A nanobody against glutaredoxin 1

A phenylalanine in a loop near the C-terminus marked the binding site on glutaredoxin 1 from Pseudomonadota, with acidic and nonpolar helical residues close by. Every structure and binding effect described here came from a prediction model, and none was measured.

Target sequence: MITVYTKDFCPFCVQAKKQLDTMGFEYKEINIEADAKTRNWLIEQGHRTMPQIYHNGKLLVEGGAQGLAKLTEDEIRTLTGEFDFDISMKL

Starting nanobody: QVQLVESGGGLVQAGGSLRLSCAASGFTSDHIIVAWYRQAPGKEREWVAAILWRIGYTKYADSVKGRFTISRDNAKNTVYLQMNSLKPEDTAVYYCYVRSSGNYWGQGTQVTVSA

Structure prediction before any mutation:
Amino acid sequence: MITVYTKDFCPFCVQAKKQLDTMGFEYKEINIEADAKTRNWLIEQGHRTMPQIYHNGKLLVEGGAQGLAKLTEDEIRTLTGEFDFDISMKL
Amino acid sequence: QVQLVESGGGLVQAGGSLRLSCAASGFTSDHIIVAWYRQAPGKEREWVAAILWRIGYTKYADSVKGRFTISRDNAKNTVYLQMNSLKPEDTAVYYCYVRSSGNYWGQGTQVTVSA
């Protein structure tokens, strides 16, 4: 499960969500403005900006929205373990 | 255009090591997935390992985790498969595969692991 950590009034957060929506990925959004525990956890991970994009508790990409923008759909599927490497059914 | 050339296969005793190379050329983008597959006699081709070229992220099949390492050398446009602690079950033809705008295969290199 992809998790997008966001804050209020965050154009890069909108960008990241739009990219995932356009590519057809499911994700949770967690807005840290009302969640001090999550905000503190992100600070402990060394993050100072939003968004941060995680998959199953691991950072998906460095660089937030800008880092995510550099990834193709195939690359994101590989990172999430959703890329089908069984090519015996492909030519 | 796109060309993939594997090398480094051979005969090795169990417990030994080999390093396979896949020289890749003709790609117009670095947003490629490079992988190794293998096919033993009488079996279907199976995935072994993958690397995302641009970012260096790697994945491995469970059967090779801890023994095999996939890596890249940007200067040489080459992907490597370091195979350690080899077993007779690793005997197969190893194929380099690239996913980009299409799917591209090398011709394969034979790896034989003797008991």

Numbering ran sequentially along each chain, without an antibody scheme. That phenylalanine, target F85, was surrounded by binder I33, Y37, W47, A50 and K59. Binder L52, I55 and Y57 covered target L79, while the binder's CDR1 and CDR3 reached target E75 and D74. Each mutant was made from the template, the best binder so far, and compared with it.

Per the model, H to N at position 31 probably impaired recognition of the target severely. In CDR1, H31 had rested against target T72 and E75 and hydrogen-bonded to E75. The smaller amide might have kept that bond, but the mutant could not be placed reliably, leaving the cause open. It was dropped.

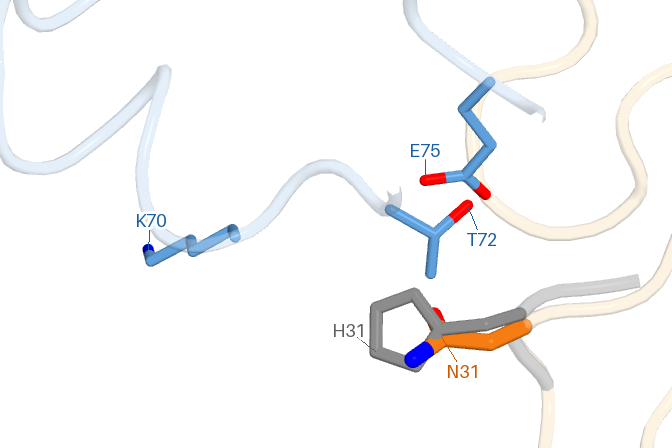
H to N at position 31 beside target K70, T72 and E75, with the old side chain gray, the new one orange and target residues blue. In every panel, a dashed line is a polar contact in that particular model; a bond that most other predictions lack is treated as absent in the text.

The predicted binding call for S to D at position 101 was a loss. This CDR3 serine had no consistent target contact and the mutant's placement was uncertain, so contacts did not explain the result. S101 stayed.

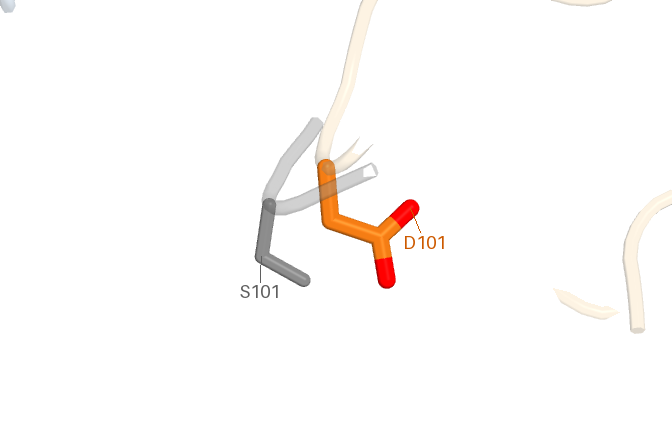
S to D at position 101, with no target residue near enough to draw.

Should the binder carry D to N at position 30, its affinity was expected to hold steady. D30 in CDR1 only grazed target E75, and N30 made no lasting contact, although binder R99 settled against target D74. The charge seemed to matter little, and the template was unchanged.

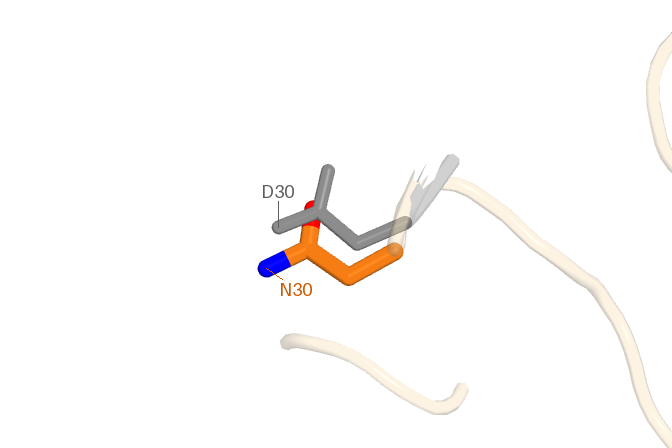
D to N at position 30, with no target residue near enough to draw.

Taken together, H to N at position 31, R to L at position 54 and R to H at position 99 appeared in the model to disfavor binding strongly. Besides H31's bond, they put at risk the hydrogen bond from R54 in CDR2 to the target K70 backbone and the salt bridge from R99 in CDR3 to target D74. No dependable complex emerged, and the set was discarded.

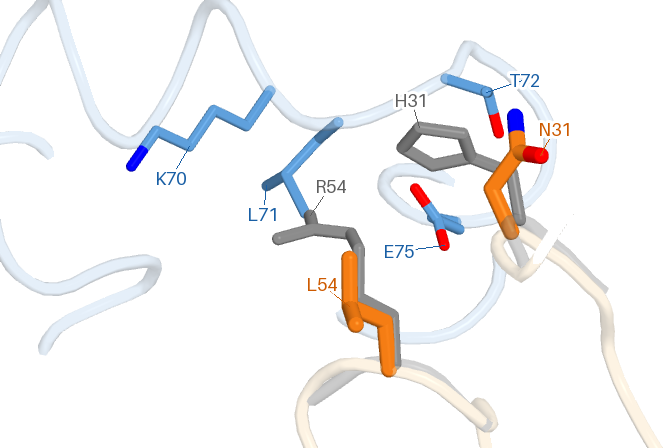
H to N at position 31 and R to L at position 54, laid onto the earlier pose near target K70, T72 and E75.

Per the model, A to L at position 50 probably left recognition intact. The CDR2 alanine touched target F85, and leucine reached T78 as well. There was apparently room for a larger nonpolar group but no reward for it, so A50 remained.

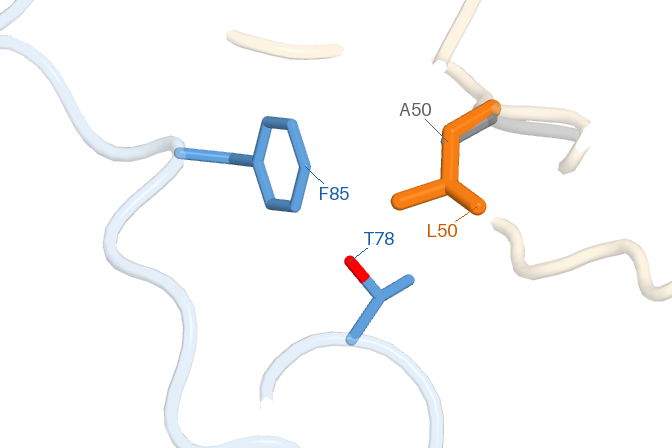
A to L at position 50 beside target T78 and F85.

The computed call for I to R at position 33, R to W at position 54 and R to N at position 99 was a large loss. I33 in CDR1 had lain against target D74, F83 and F85. A charge beside those rings may have been costly, as may losing the salt bridge to D74, but no credible pose was available to tell. None was kept.

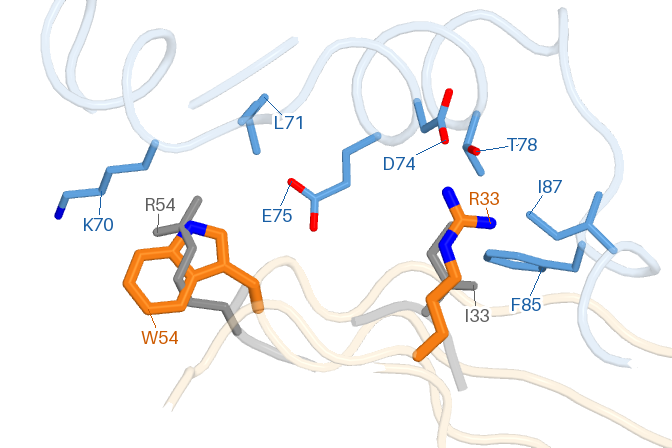
I to R at position 33 and R to W at position 54 near target K70, D74, E75 and F85.

Should the binder carry H to N at position 31, I to N at position 32 and K to I at position 59, its affinity was predicted to rise. N31 kept the histidine's contacts and added a hydrogen bond to the target K70 backbone. N32 in CDR1 gave up a faint touch on target E75. In CDR2, I59 lost the lysine's contact with target T78 but stayed on F85, plausibly a better partner for an uncharged chain. Binder W105 left target I87. Since N31 alone had fared badly, its effect evidently depended on one or both companions. This mutant became the template.

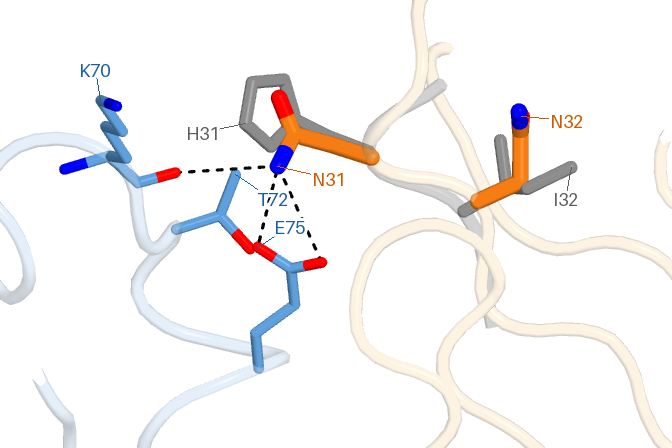
H to N at position 31 and I to N at position 32 near target K70, T72 and E75.

Taken on its own, Y to F at position 97 appeared binding-neutral in the model. Either CDR3 ring lay against target M89, suggesting that the hydroxyl contributed little. Small contact gains elsewhere made no difference, and Y97 was retained.

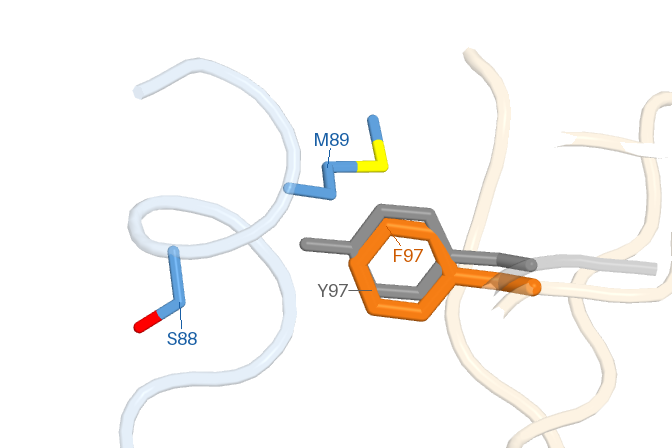
Y to F at position 97 beside target S88 and M89.

Per the model, R to H at position 99 with N to D at position 103 probably enhanced recognition. R99 had formed a salt bridge with target D74 and a hydrogen bond to the S88 backbone. The shorter H99 hydrogen-bonded to D74, lay against it and still touched F83. Also in CDR3, D103 traded a bond to the target L91 backbone for glancing contact with K90 and L91. Binder Y37 and R45 gained contact with target I87, and I33 with E75. A closer fit and less positive charge near target K90 may both have helped. The pair entered the template.

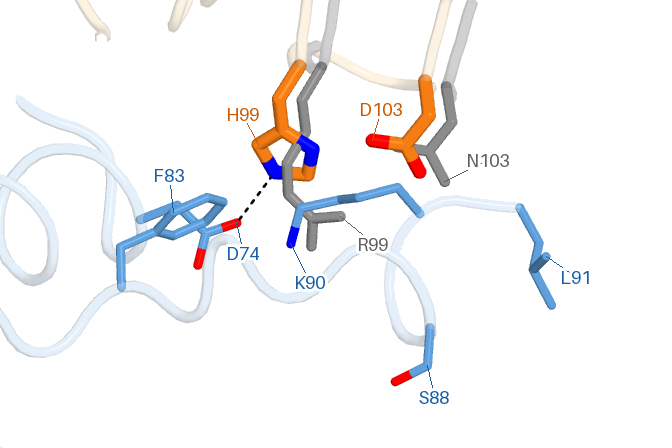
R to H at position 99 and N to D at position 103 near target D74, F83, K90 and L91.

The predicted call for I to V at position 33 with A to V at position 50 was a heavy loss. Both residues had touched target F85, and the mutant found no trustworthy arrangement. Leucine had earlier been tolerated at 50, which cast suspicion on shortening I33, though valine's branching at 50 could also have hurt. Both were rejected.

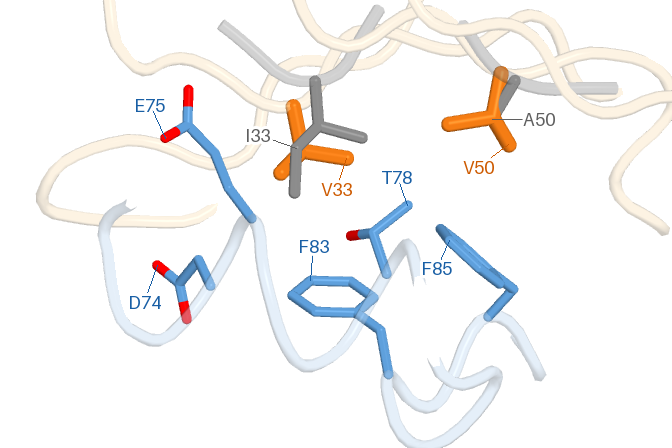
I to V at position 33 and A to V at position 50 near target D74, F83 and F85.

Should the binder carry R to K at position 54, its affinity was expected to rise. Both side chains leaned on target K70, so the contacts offered no explanation. K54 was carried into the template.

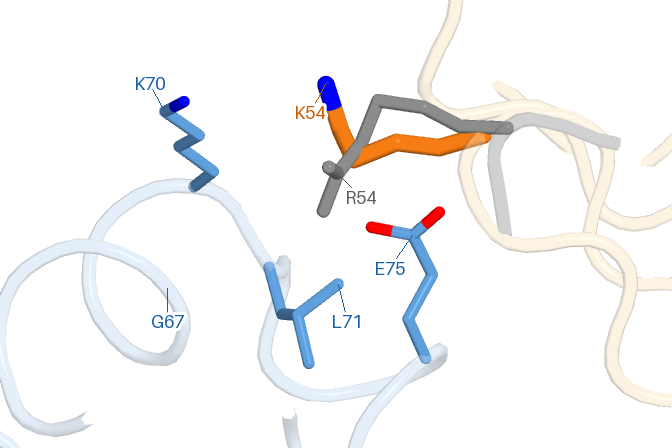
R to K at position 54 near target K70, L71 and E75.

Taken together, A to S at position 50, Y to F at position 97 and H to A at position 99 appeared to disfavor predicted binding sharply. Serine put a hydroxyl near target F85, and alanine could not replace H99's bond to target D74. Y97, now against target K90, had tolerated this swap before, so the other mutations were likelier causes. The complex was poorly defined, and the template stood.

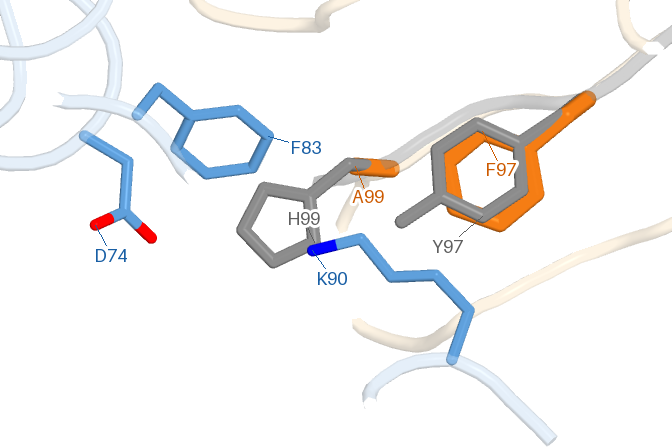
H to A at position 99 and Y to F at position 97, laid onto the earlier pose near target D74, F83 and K90.

Per the model, D to A at position 30 with N to D at position 32 probably impaired recognition greatly. Both positions only brushed target E75, before and after. Between them, however, N31 lost its hydrogen bonds to target E75 and the K70 backbone, which bonded to binder K54 instead. The flanking residues perhaps held N31 in place. Neither mutation was kept.

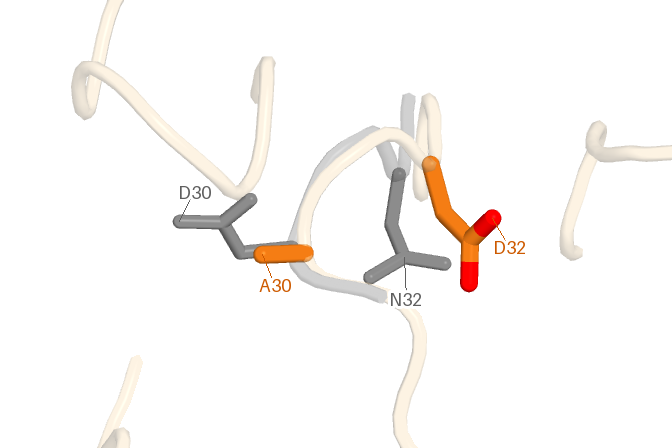
D to A at position 30 and N to D at position 32, with no target residue near enough to draw.

The computed call for K to R at position 54, I to L at position 55 and Y to Q at position 57 was a large loss. In CDR2, I55 and Y57 had covered target L79, with Y57 also on T78. Reshaping that nonpolar cover may have cost binding, but the model could not settle on a pose. The set was dropped.

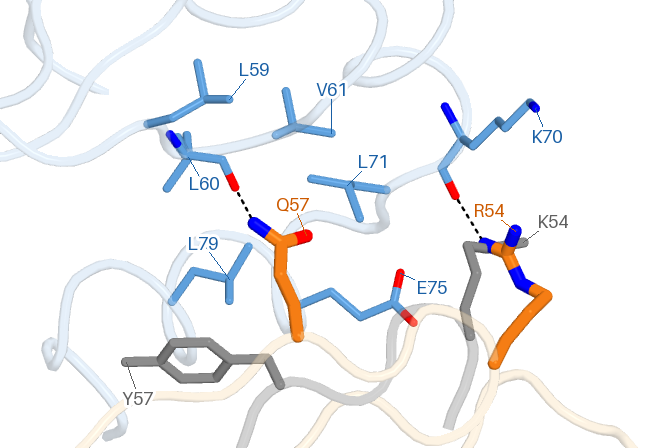
Y to Q at position 57 and K to R at position 54 near target K70, E75 and L79.

Should the binder carry N to T at position 31, L to G at position 52 and Y to I at position 97, its affinity was predicted to fall steeply. Glycine removed the CDR2 side chain spanning target E75, T78 and L79, while the other mutations replaced N31's bonding amide and the ring against target K90. Placement was unreliable, blame could not be divided, and the template stayed.

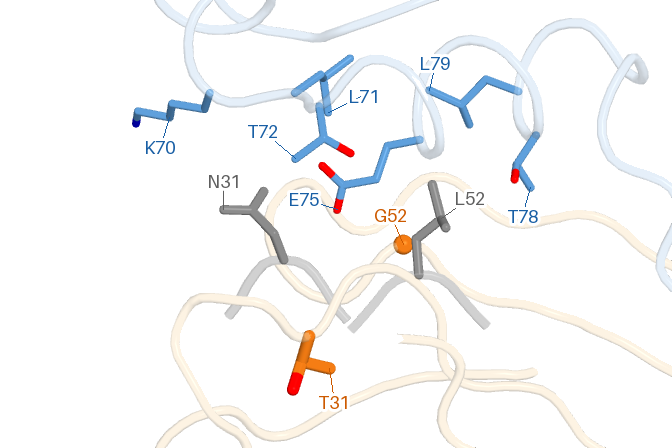
N to T at position 31 and L to G at position 52 near target K70, E75, T78 and L79.

Taken on its own, I to M at position 33 appeared in the model to disfavor binding strongly. Methionine kept target F83 and F85 but lost D74 and E75, and binder N31 again lost its hydrogen bonds. Isoleucine's branched shape seemed to brace CDR1 against the helix, so I33 was retained.

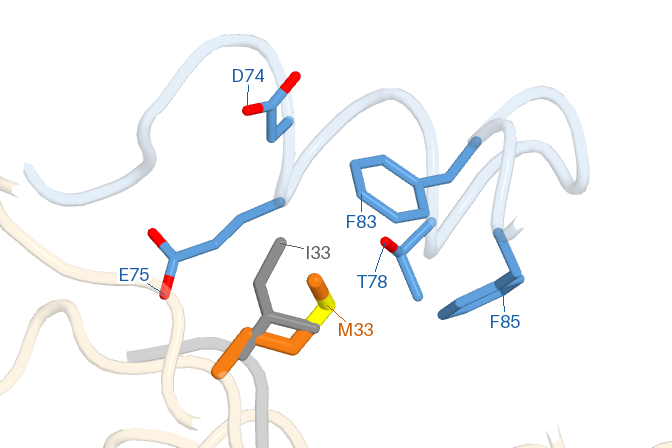
I to M at position 33 among target D74, E75, F83 and F85.

Per the model, I to F at position 33, L to D at position 52 and I to V at position 55 probably impaired recognition severely. The binder moved to another surface, with F33 on target C10, P11 and F12, D52 on F12, and V55 skimming Q66. Added bulk and charge presumably no longer suited the original site. The mutant was discarded.

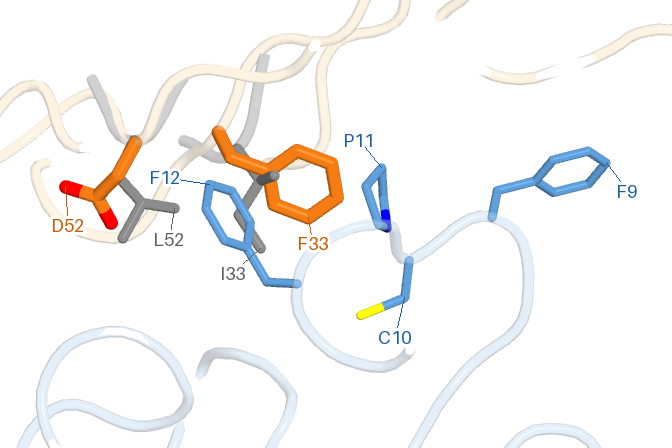
I to F at position 33 and L to D at position 52 near target C10, P11 and F12, with the old binder laid onto the new pose.

The predicted call for K to Q at position 54 was no change. Glutamine exchanged the lysine's packing against target K70 for a hydrogen bond to its backbone, suggesting that positive charge was dispensable here. K54 stayed.

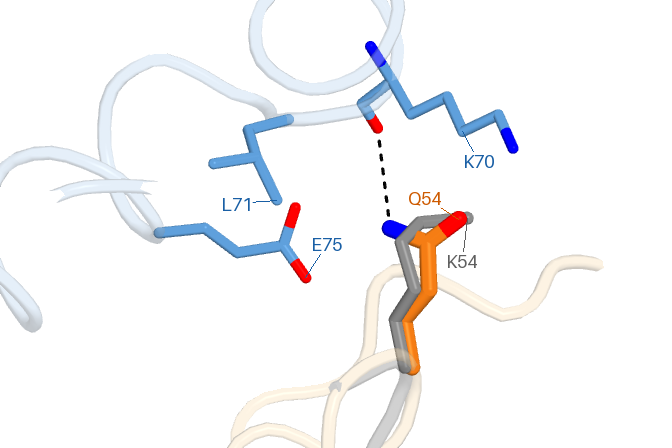
K to Q at position 54 near target K70, L71 and E75.

Should the binder carry K to R at position 54 with I to V at position 55, its affinity was expected to drop sharply. No convincing complex formed. Restoring arginine undid an earlier gain, but that earlier template had still docked, so trimming I55 against target L79 probably added to the loss. Neither mutation was adopted.

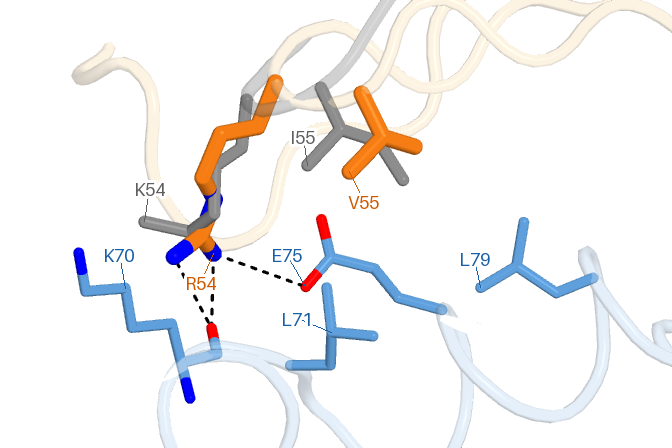
K to R at position 54 and I to V at position 55 near target K70, E75 and L79.

The best design was mutant 11, carrying N31, N32, K54, I59, H99 and D103. Its predicted binding was far better than the start's, with moderate confidence in the interface.

Final nanobody: QVQLVESGGGLVQAGGSLRLSCAASGFTSDNNIVAWYRQAPGKEREWVAAILWKIGYTIYADSVKGRFTISRDNAKNTVYLQMNSLKPEDTAVYYCYVHSSGDYWGQGTQVTVSA

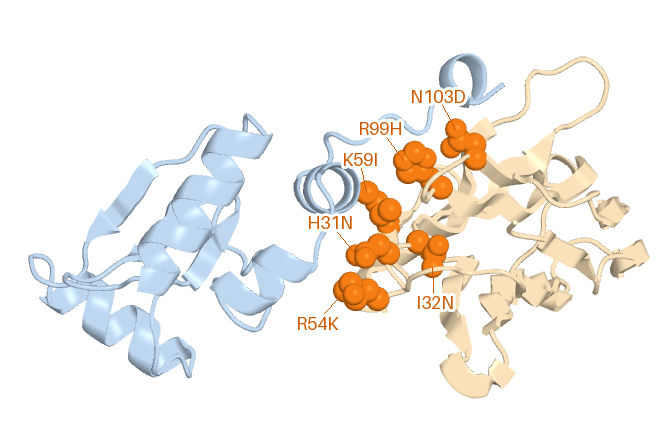
The final complex, with the target pale blue, the binder pale orange and side chains differing from the start as orange spheres.

The predictions favored nonpolar and aromatic side chains around target F83, F85 and I87, particularly isoleucine at binder position 33, supported by Y37, W47 and A50. Over target T78 and L79, they favored keeping binder L52, I55 and Y57. The acidic residues suited hydrogen-bond donors: binder H99 for target D74, introduced with D103, and binder N31 for target E75 and the K70 backbone, but only in company with N32 and I59. At binder position 54, lysine was preferred to arginine, and glutamine served about as well. The models argued against replacing I33, shrinking or adding polarity to the cover over target L79, placing aspartate at binder position 101, and disturbing the CDR1 geometry behind N31's hydrogen bonds.